The antibody Fv covered a mixed surface on a DUF1292 domain-containing protein from Oceanirhabdus: an acidic loop, neighbouring strands, and a helical face where aromatic and aliphatic side chains lay among carboxylates. All structures were computed, and each change in binding reflects how a prediction model rated that variant's interface, not a measurement.

The target sequence was: MSTELIIKVTTEEGEKIDLQLIESFVIEGQKYSLLSPVDDDENAYVYKAIDLGENKTEYEVVEDDHIFNMVLDEYEKMFN

The starting antibody was: VH: EVKLLESGPGLVAPSESLSITCTISGFSLADYSISWIRQPPGKGLEWLGVITKSGVTHFNSLFKSRLSITRDNSKSQVFLEMDSLQTDDTAMYYCAKLVKLEPEAYWGQGTSVTVSS VL: EIVMTQSPKFMSTSIGDRVNITCKATQNIFKFLTWYQQKPGQSPQALIFLASVRHTGVPARFTGSGSGTDFTLTINNVKSEDLADYFCLQMSSYPYTFGSGTKLEIK

A model of the two together, with the target as the first chain:
Amino acid sequence: MSTELIIKVTTEEGEKIDLQLIESFVIEGQKYSLLSPVDDDENAYVYKAIDLGENKTEYEVVEDDHIFNMVLDEYEKMFN
Amino acid sequence: EVKLLESGPGLVAPSESLSITCTISGFSLADYSISWIRQPPGKGLEWLGVITKSGVTHFNSLFKSRLSITRDNSKSQVFLEMDSLQTDDTAMYYCAKLVKLEPEAYWGQGTSVTVSS
Amino acid sequence: EIVMTQSPKFMSTSIGDRVNITCKATQNIFKFLTWYQQKPGQSPQALIFLASVRHTGVPARFTGSGSGTDFTLTINNVKSEDLADYFCLQMSSYPYTFGSGTKLEIK
């Protein structure tokens, strides 16, 4: 996988940001993506990926600390 | 091979300015943030600030009035400027590649700066 | 600004012992905590990433645990080469902040 995947999202404040996909996980049947801004390698976000069909995906920011930690726990397993 | 190397003046007189250059090899500077850290003799580590890959800076609030960080991606260099040095600014100064989601952290060997008349 | 309170400041221990070093954050930093080892005369070296993931080449006797605000570095079966200063670093939000450090001495 040599191709970088970039996801464009709009924040609650209306700001558009480009996010680089770090890794995706399926947790209890729901897909989550761990992302970092393309212009800032020291921030991390989790988005819920919702399959809309017809090759379309909607991304919804995860603000729940518990879900965020679940994604980080899955990510950390990749290094063990 | 990833390397960071600090180059500084060694000795600085009180009230003068400090300039340190971090020269980088083994990765594209354009893709990464670079942090500056210092360590006074016999004391702990102090994070001074960062310049992000987009050129945005963030500083430790204790130092921000005296600090400037800039980057030149074409030369693979990052620059630390600090004004109005006093003797308690004597420290080892490091540049580092610290990435929140990557396991590898790379630090330079450090450059010693002594503030003395 | 997130304050990291590290303890103990000094620890004197014997080869073979278990050592615990703690860092407490003033607010939730999730798992964005890195543990560093600094041997005398050297630059800091990363030991533990994301609170619990060992960096390449770090012996299994070093383990990290915790999330949120309370974090622990555990050194099992301490060896003479573990004589060092140990620091935590939070990387949850700017400005990044270090713990004050722990000096580990071997009897």

Residues are numbered sequentially along each chain, not by an antibody scheme. HC and LC mark the antibody's heavy and light chains, and unmarked residues are the target's. Initially, the HC met the loop from Val38 to Glu42, while the LC covered much of the helical face from Asp65 to Phe79. Each mutant was built on, and compared with, the best design so far, called the working design.

The first mutant changed LC Phe32 to His and LC Phe49 to Tyr, and predicted affinity fell sharply. LC Phe32 had rested against Phe68 and Leu72, and framework residue LC Phe49 against Phe79. The mutant could not be placed reliably, so its contacts were unknown, but added polarity may have suited these hydrophobic patches poorly.

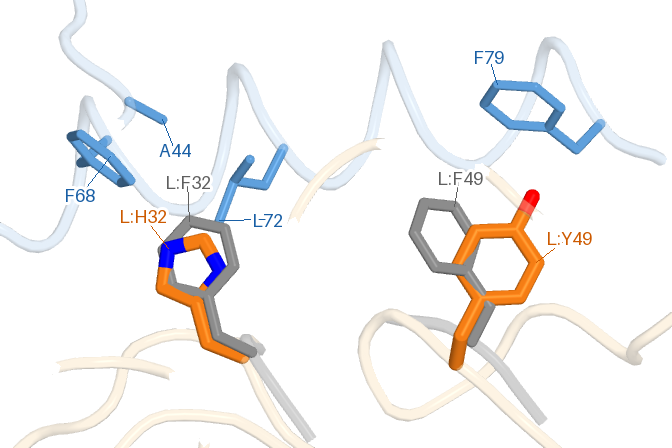
LC Phe32 to His and LC Phe49 to Tyr near Phe68, Leu72 and Phe79, with old side chains gray, new ones orange and target residues blue. Dashes in these pictures mark polar contacts in a single prediction; the text follows the consensus of the predictions, so the two can differ.

Swapping HC Ser35 to Thr and HC Leu98 to Met left predicted binding about level. HC position 35 made no lasting contact with either side chain, and HC position 98 only grazed Glu42. Neither swap was kept.

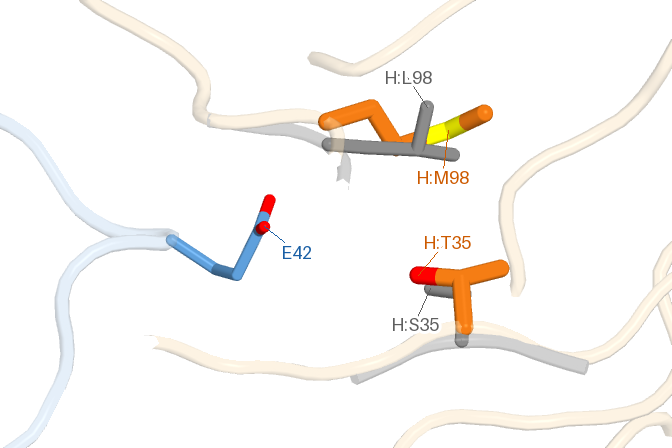
HC Ser35 to Thr and HC Leu98 to Met, shown with Glu42.

With HC Leu101 to Met and LC Val53 to Thr, the predicted effect was neutral. In CDR-H3, methionine preserved the leucine's packing on Leu34, Ala44 and Tyr75 and its backbone hydrogen bond to Tyr75, and also reached Ile22. The threonine traded packing on Glu76 and Phe79 for a hydrogen bond to Glu76. Gains and losses may have cancelled, and the working design stood.

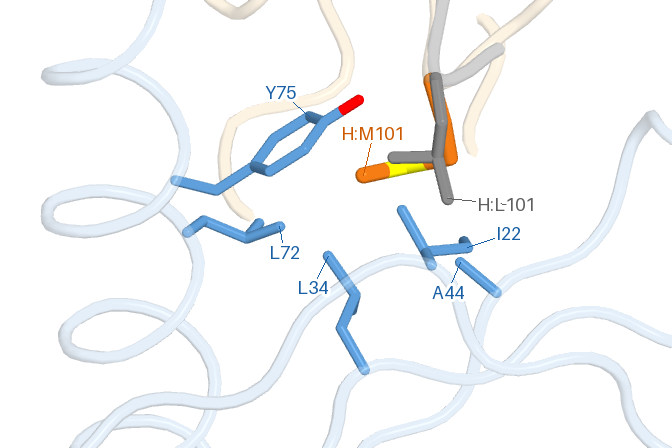
HC Leu101 to Met among Ile22, Leu34, Ala44, Leu72 and Tyr75.

The mutant carrying LC Tyr94 to Trp and LC Tyr96 to Phe scored alongside the working design and did not replace it. Tryptophan lay against Glu42 as the tyrosine had. Phenylalanine, lacking a hydroxyl, gave up hydrogen bonds to the side chain and backbone of Glu42, which suggested that these were dispensable here.

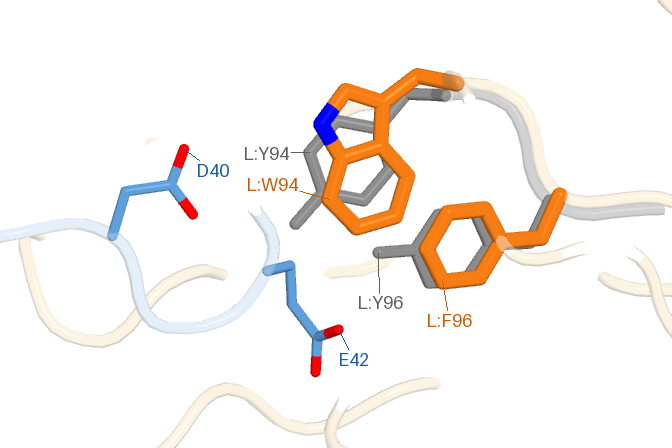
LC Tyr94 to Trp and LC Tyr96 to Phe beside Asp40 and Glu42.

Changing HC Thr52 to Leu and HC Val99 to Ala was predicted to boost binding. The threonine in CDR-H2 had only brushed Asp39 and Asp40, whereas leucine packed against Asp40 and Glu42. Alanine lost a marginal contact with Asp41. A closer fit to the loop may have outweighed other losses, including the hydrogen bond from HC Ser54 to the Asp39 backbone. Both swaps entered the working design.

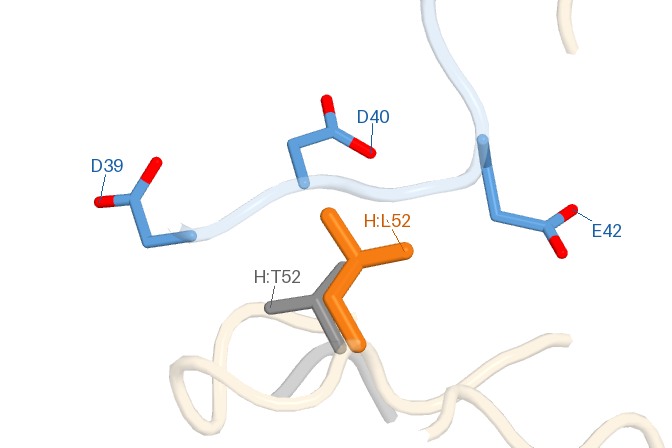
HC Thr52 to Leu with Asp39, Asp40 and Glu42.

After HC Ser54 was changed to Leu and LC Phe30 to Tyr, predicted affinity held steady. The tyrosine retained packing on Asp65 and Phe68 and added a hydrogen bond to Asp65. The leucine only skimmed Val38 and Asp39, where serine had sat against Asp39, and HC Lys53 shifted towards Asp41. With no net gain, the pair was dropped.

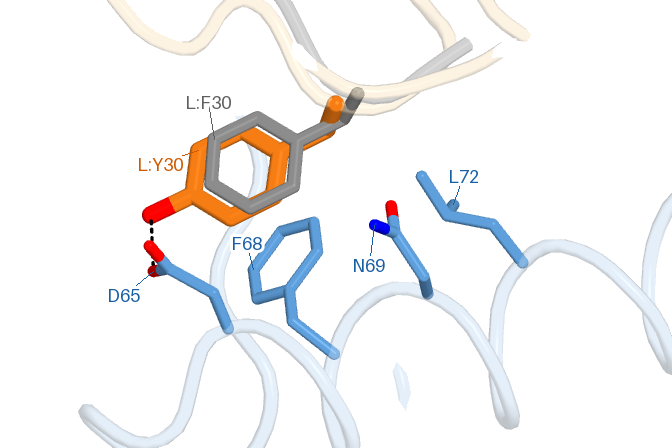
LC Phe30 to Tyr beside Asp65, Phe68, Asn69 and Leu72.

The next mutant combined HC Ser33 to Asp, HC Ser54 to Leu and LC Tyr94 to Ser, and the modelled interaction got weaker. HC Ser33 had hydrogen-bonded to Asp41 and packed on Glu42; aspartate did neither, plausibly because the acidic loop repelled it. The antibody shifted, LC Ser94 bonded to Asp41, and HC Lys100 lost its bond to the Glu42 backbone. The leucine, now against Val38 and Asp39, had been tolerated before and seemed the least likely cause.

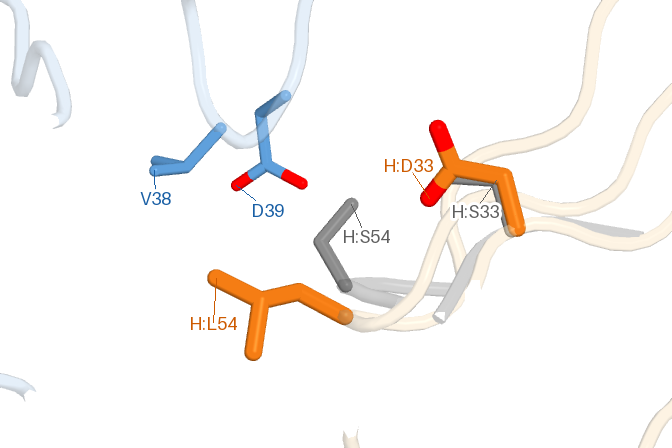
HC Ser33 to Asp and HC Ser54 to Leu with Val38 and Asp39, the old binder laid onto the new pose.

Replacing LC Asn28 with Gly, LC Phe49 with Leu and LC Val53 with Trp had a negative predicted effect. Glycine forfeited a hydrogen bond to Asp65, and leucine no longer engaged Phe79. Tryptophan met Glu76 and Phe79 just as valine had, so its bulk apparently did not compensate.

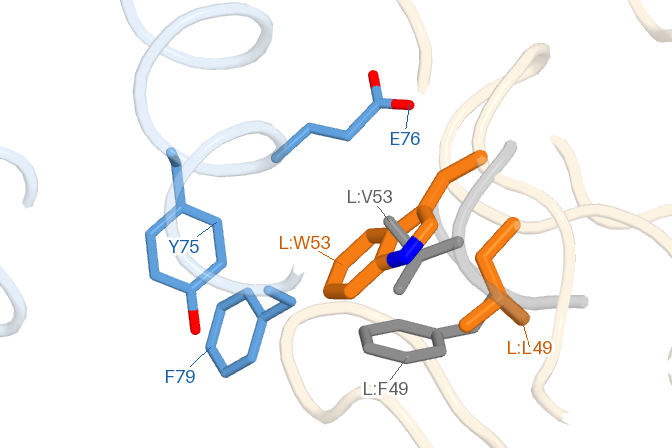
LC Phe49 to Leu and LC Val53 to Trp near Tyr75, Glu76 and Phe79.

Swapping HC Asp31 to Asn and LC Phe30 to Lys was predicted to diminish binding. HC position 31 remained at the fringe of Asp41. The lysine still touched Phe68 but lost the ring's packing on Asp65 and formed no salt bridge. This site seemed to prefer an aromatic surface to a positive charge.

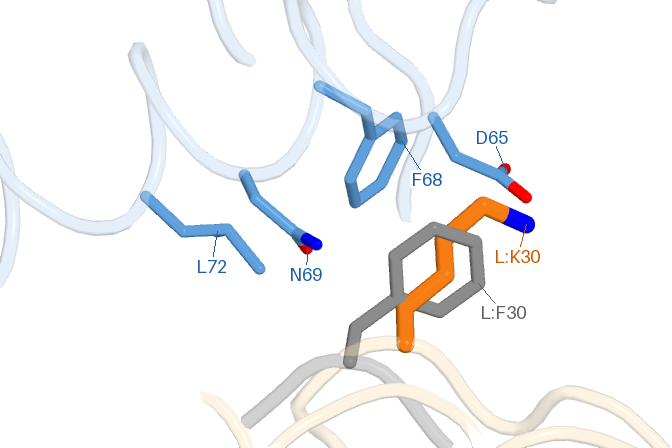
LC Phe30 to Lys with Asp65, Phe68, Asn69 and Leu72.

A mutant with HC Pro103 to Arg and LC Phe49 to Gly scored below the working design. Both original residues had leaned on Phe79. Arginine maintained that contact, but glycine had no side chain to offer. Uncovering Phe79 may have been costly, as might losing proline's rigidity in CDR-H3.

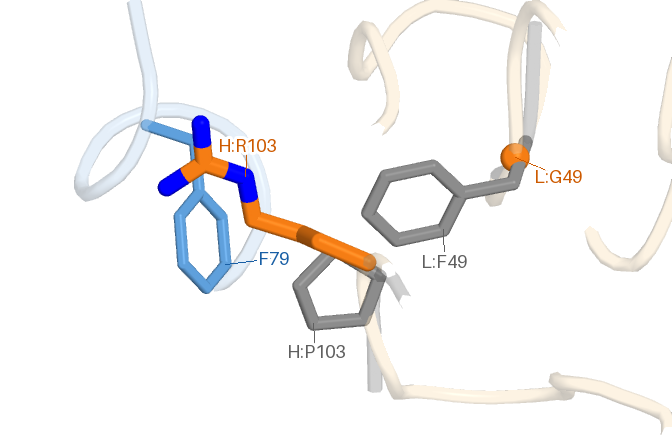
HC Pro103 to Arg and LC Phe49 to Gly around Phe79.

When HC Val50 became Thr, HC Ser54 became Asp and LC Phe49 became Asp, predicted affinity fell. The threonine, like the valine, scarcely met Glu42. HC Asp54, however, placed a negative charge beside Asp39, while LC Asp49 abandoned Phe79, and HC Leu101 lost its packing on Tyr75. Repulsion and poorer hydrophobic cover could both have contributed.

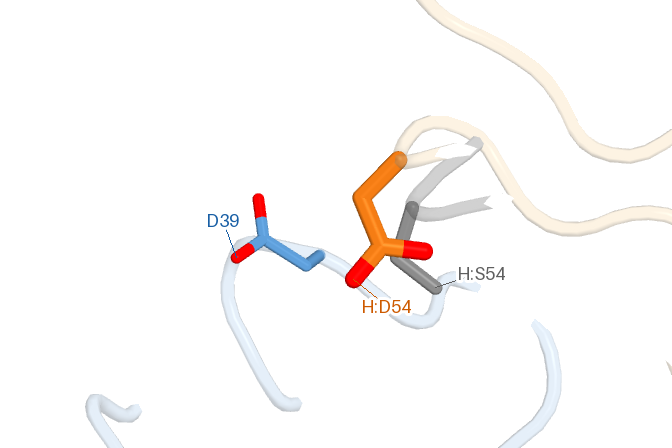
HC Ser54 to Asp next to Asp39.

With HC Leu52 to Asp and LC Leu50 to Met, the modelled interaction weakened. Methionine kept the contact with Tyr75 and added Leu72. The aspartate looked more suspect, since it replaced packing on Asp40 and Glu42 with a like charge close to Asp40.

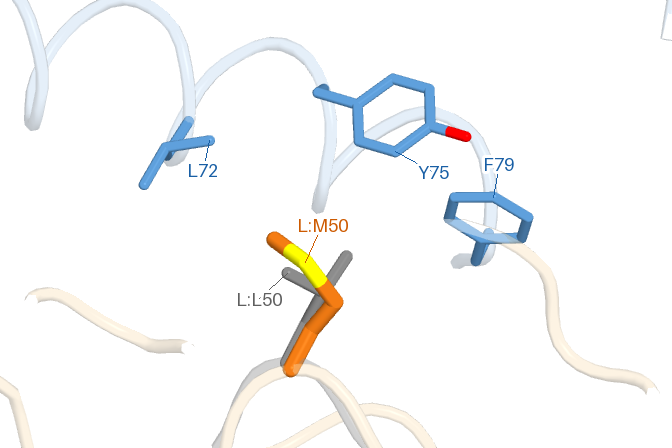
LC Leu50 to Met near Leu72, Tyr75 and Phe79.

The swaps HC Ala30 to Lys, HC Ser35 to Asn and LC Tyr94 to Arg together had a positive predicted effect. LC Tyr94 had by then only grazed Asp40 and Glu42, but arginine formed salt bridges with both. HC Asn35 hydrogen-bonded to Glu42, which neither serine nor threonine had done, while HC Lys30, like the alanine, made no lasting contact. Pairing with the loop's carboxylates probably explained the gain, although no swap was tested alone. All three joined the working design.

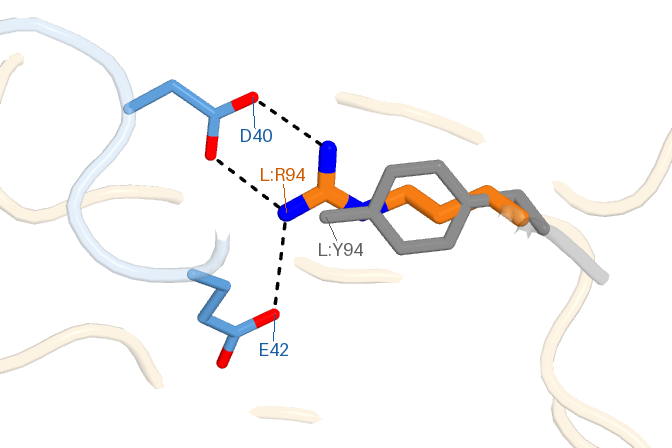
LC Tyr94 to Arg with Asp40 and Glu42.

Exchanging HC Leu52 for Phe and LC Ser52 for Tyr lowered predicted affinity. Where leucine had touched Asp40, phenylalanine spread from Asp39 to Glu42, but LC Arg94 lost its salt bridge to Glu42, perhaps through crowding. The tyrosine replaced a hydrogen bond to Glu76 with packing alone.

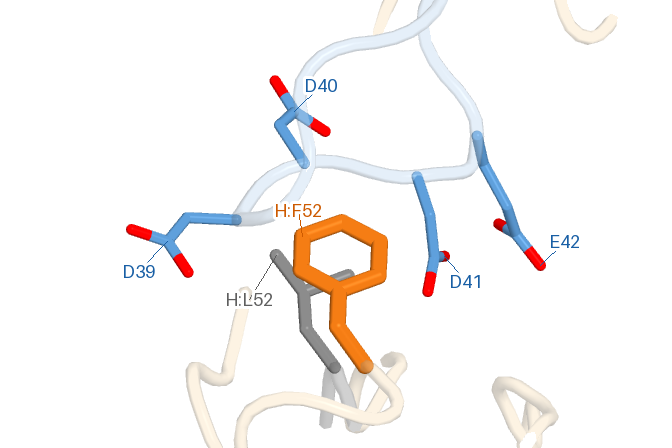
HC Leu52 to Phe with Asp39, Asp40, Asp41 and Glu42.

A mutant bearing HC Leu101 to Glu, LC Val53 to Leu and LC Tyr96 to Met scored far below the working design. Glutamate kept its hold on Tyr75 and reached Ile22, but lost Leu34 and Ala44. LC Leu53 preserved the valine's contacts, and LC Met96 lost a hydrogen bond to Glu42. Because an earlier mutant had tolerated losing that bond, the likeliest cause was a charge in a hydrophobic site that had accepted leucine and methionine.

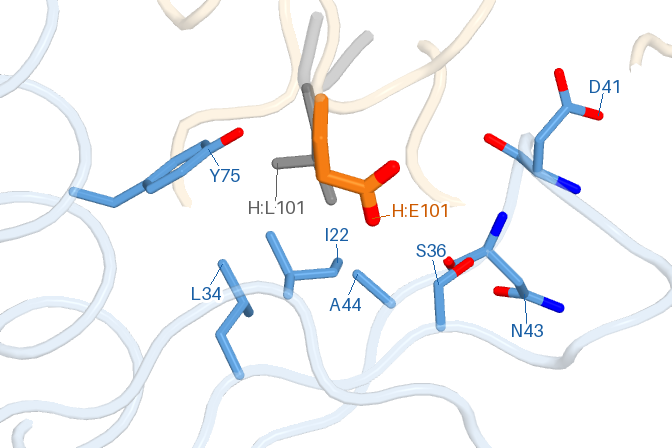
HC Leu101 to Glu among Ile22, Leu34, Ser36, Asp41, Asn43, Ala44 and Tyr75.

The best design overall therefore carried HC Ala30 to Lys, HC Ser35 to Asn, HC Thr52 to Leu, HC Val99 to Ala and LC Tyr94 to Arg. Its interface was modelled with confidence, and its predicted binding was far stronger than at the start.

Its sequence was: VH: EVKLLESGPGLVAPSESLSITCTISGFSLKDYSINWIRQPPGKGLEWLGVILKSGVTHFNSLFKSRLSITRDNSKSQVFLEMDSLQTDDTAMYYCAKLAKLEPEAYWGQGTSVTVSS VL: EIVMTQSPKFMSTSIGDRVNITCKATQNIFKFLTWYQQKPGQSPQALIFLASVRHTGVPARFTGSGSGTDFTLTINNVKSEDLADYFCLQMSSRPYTFGSGTKLEIK

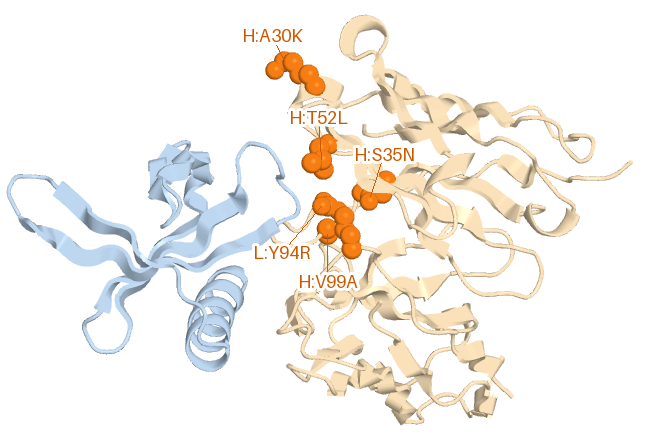
The whole final complex, with the target pale blue, the binder pale orange and side chains that differ from the start as orange spheres.

As far as grouped swaps could show, the predictions favored hydrogen-bond donors and a well-placed positive charge at the acidic loop: HC Ser33, HC Asn35, HC Lys100 and LC Arg94, with a medium-sized hydrophobic residue at HC position 52. On the strands and helical face, they favored an aliphatic side chain at HC position 101, aromatic rings at LC positions 30, 32 and 49, and polar partners for Asp65, Asp73 and Glu76, supplied by LC Asn28, LC Lys31 and LC Ser52. They disfavored carboxylates facing the acidic loop, charges in hydrophobic sites, extra bulk at HC position 52, and replacing LC Phe49 over Phe79.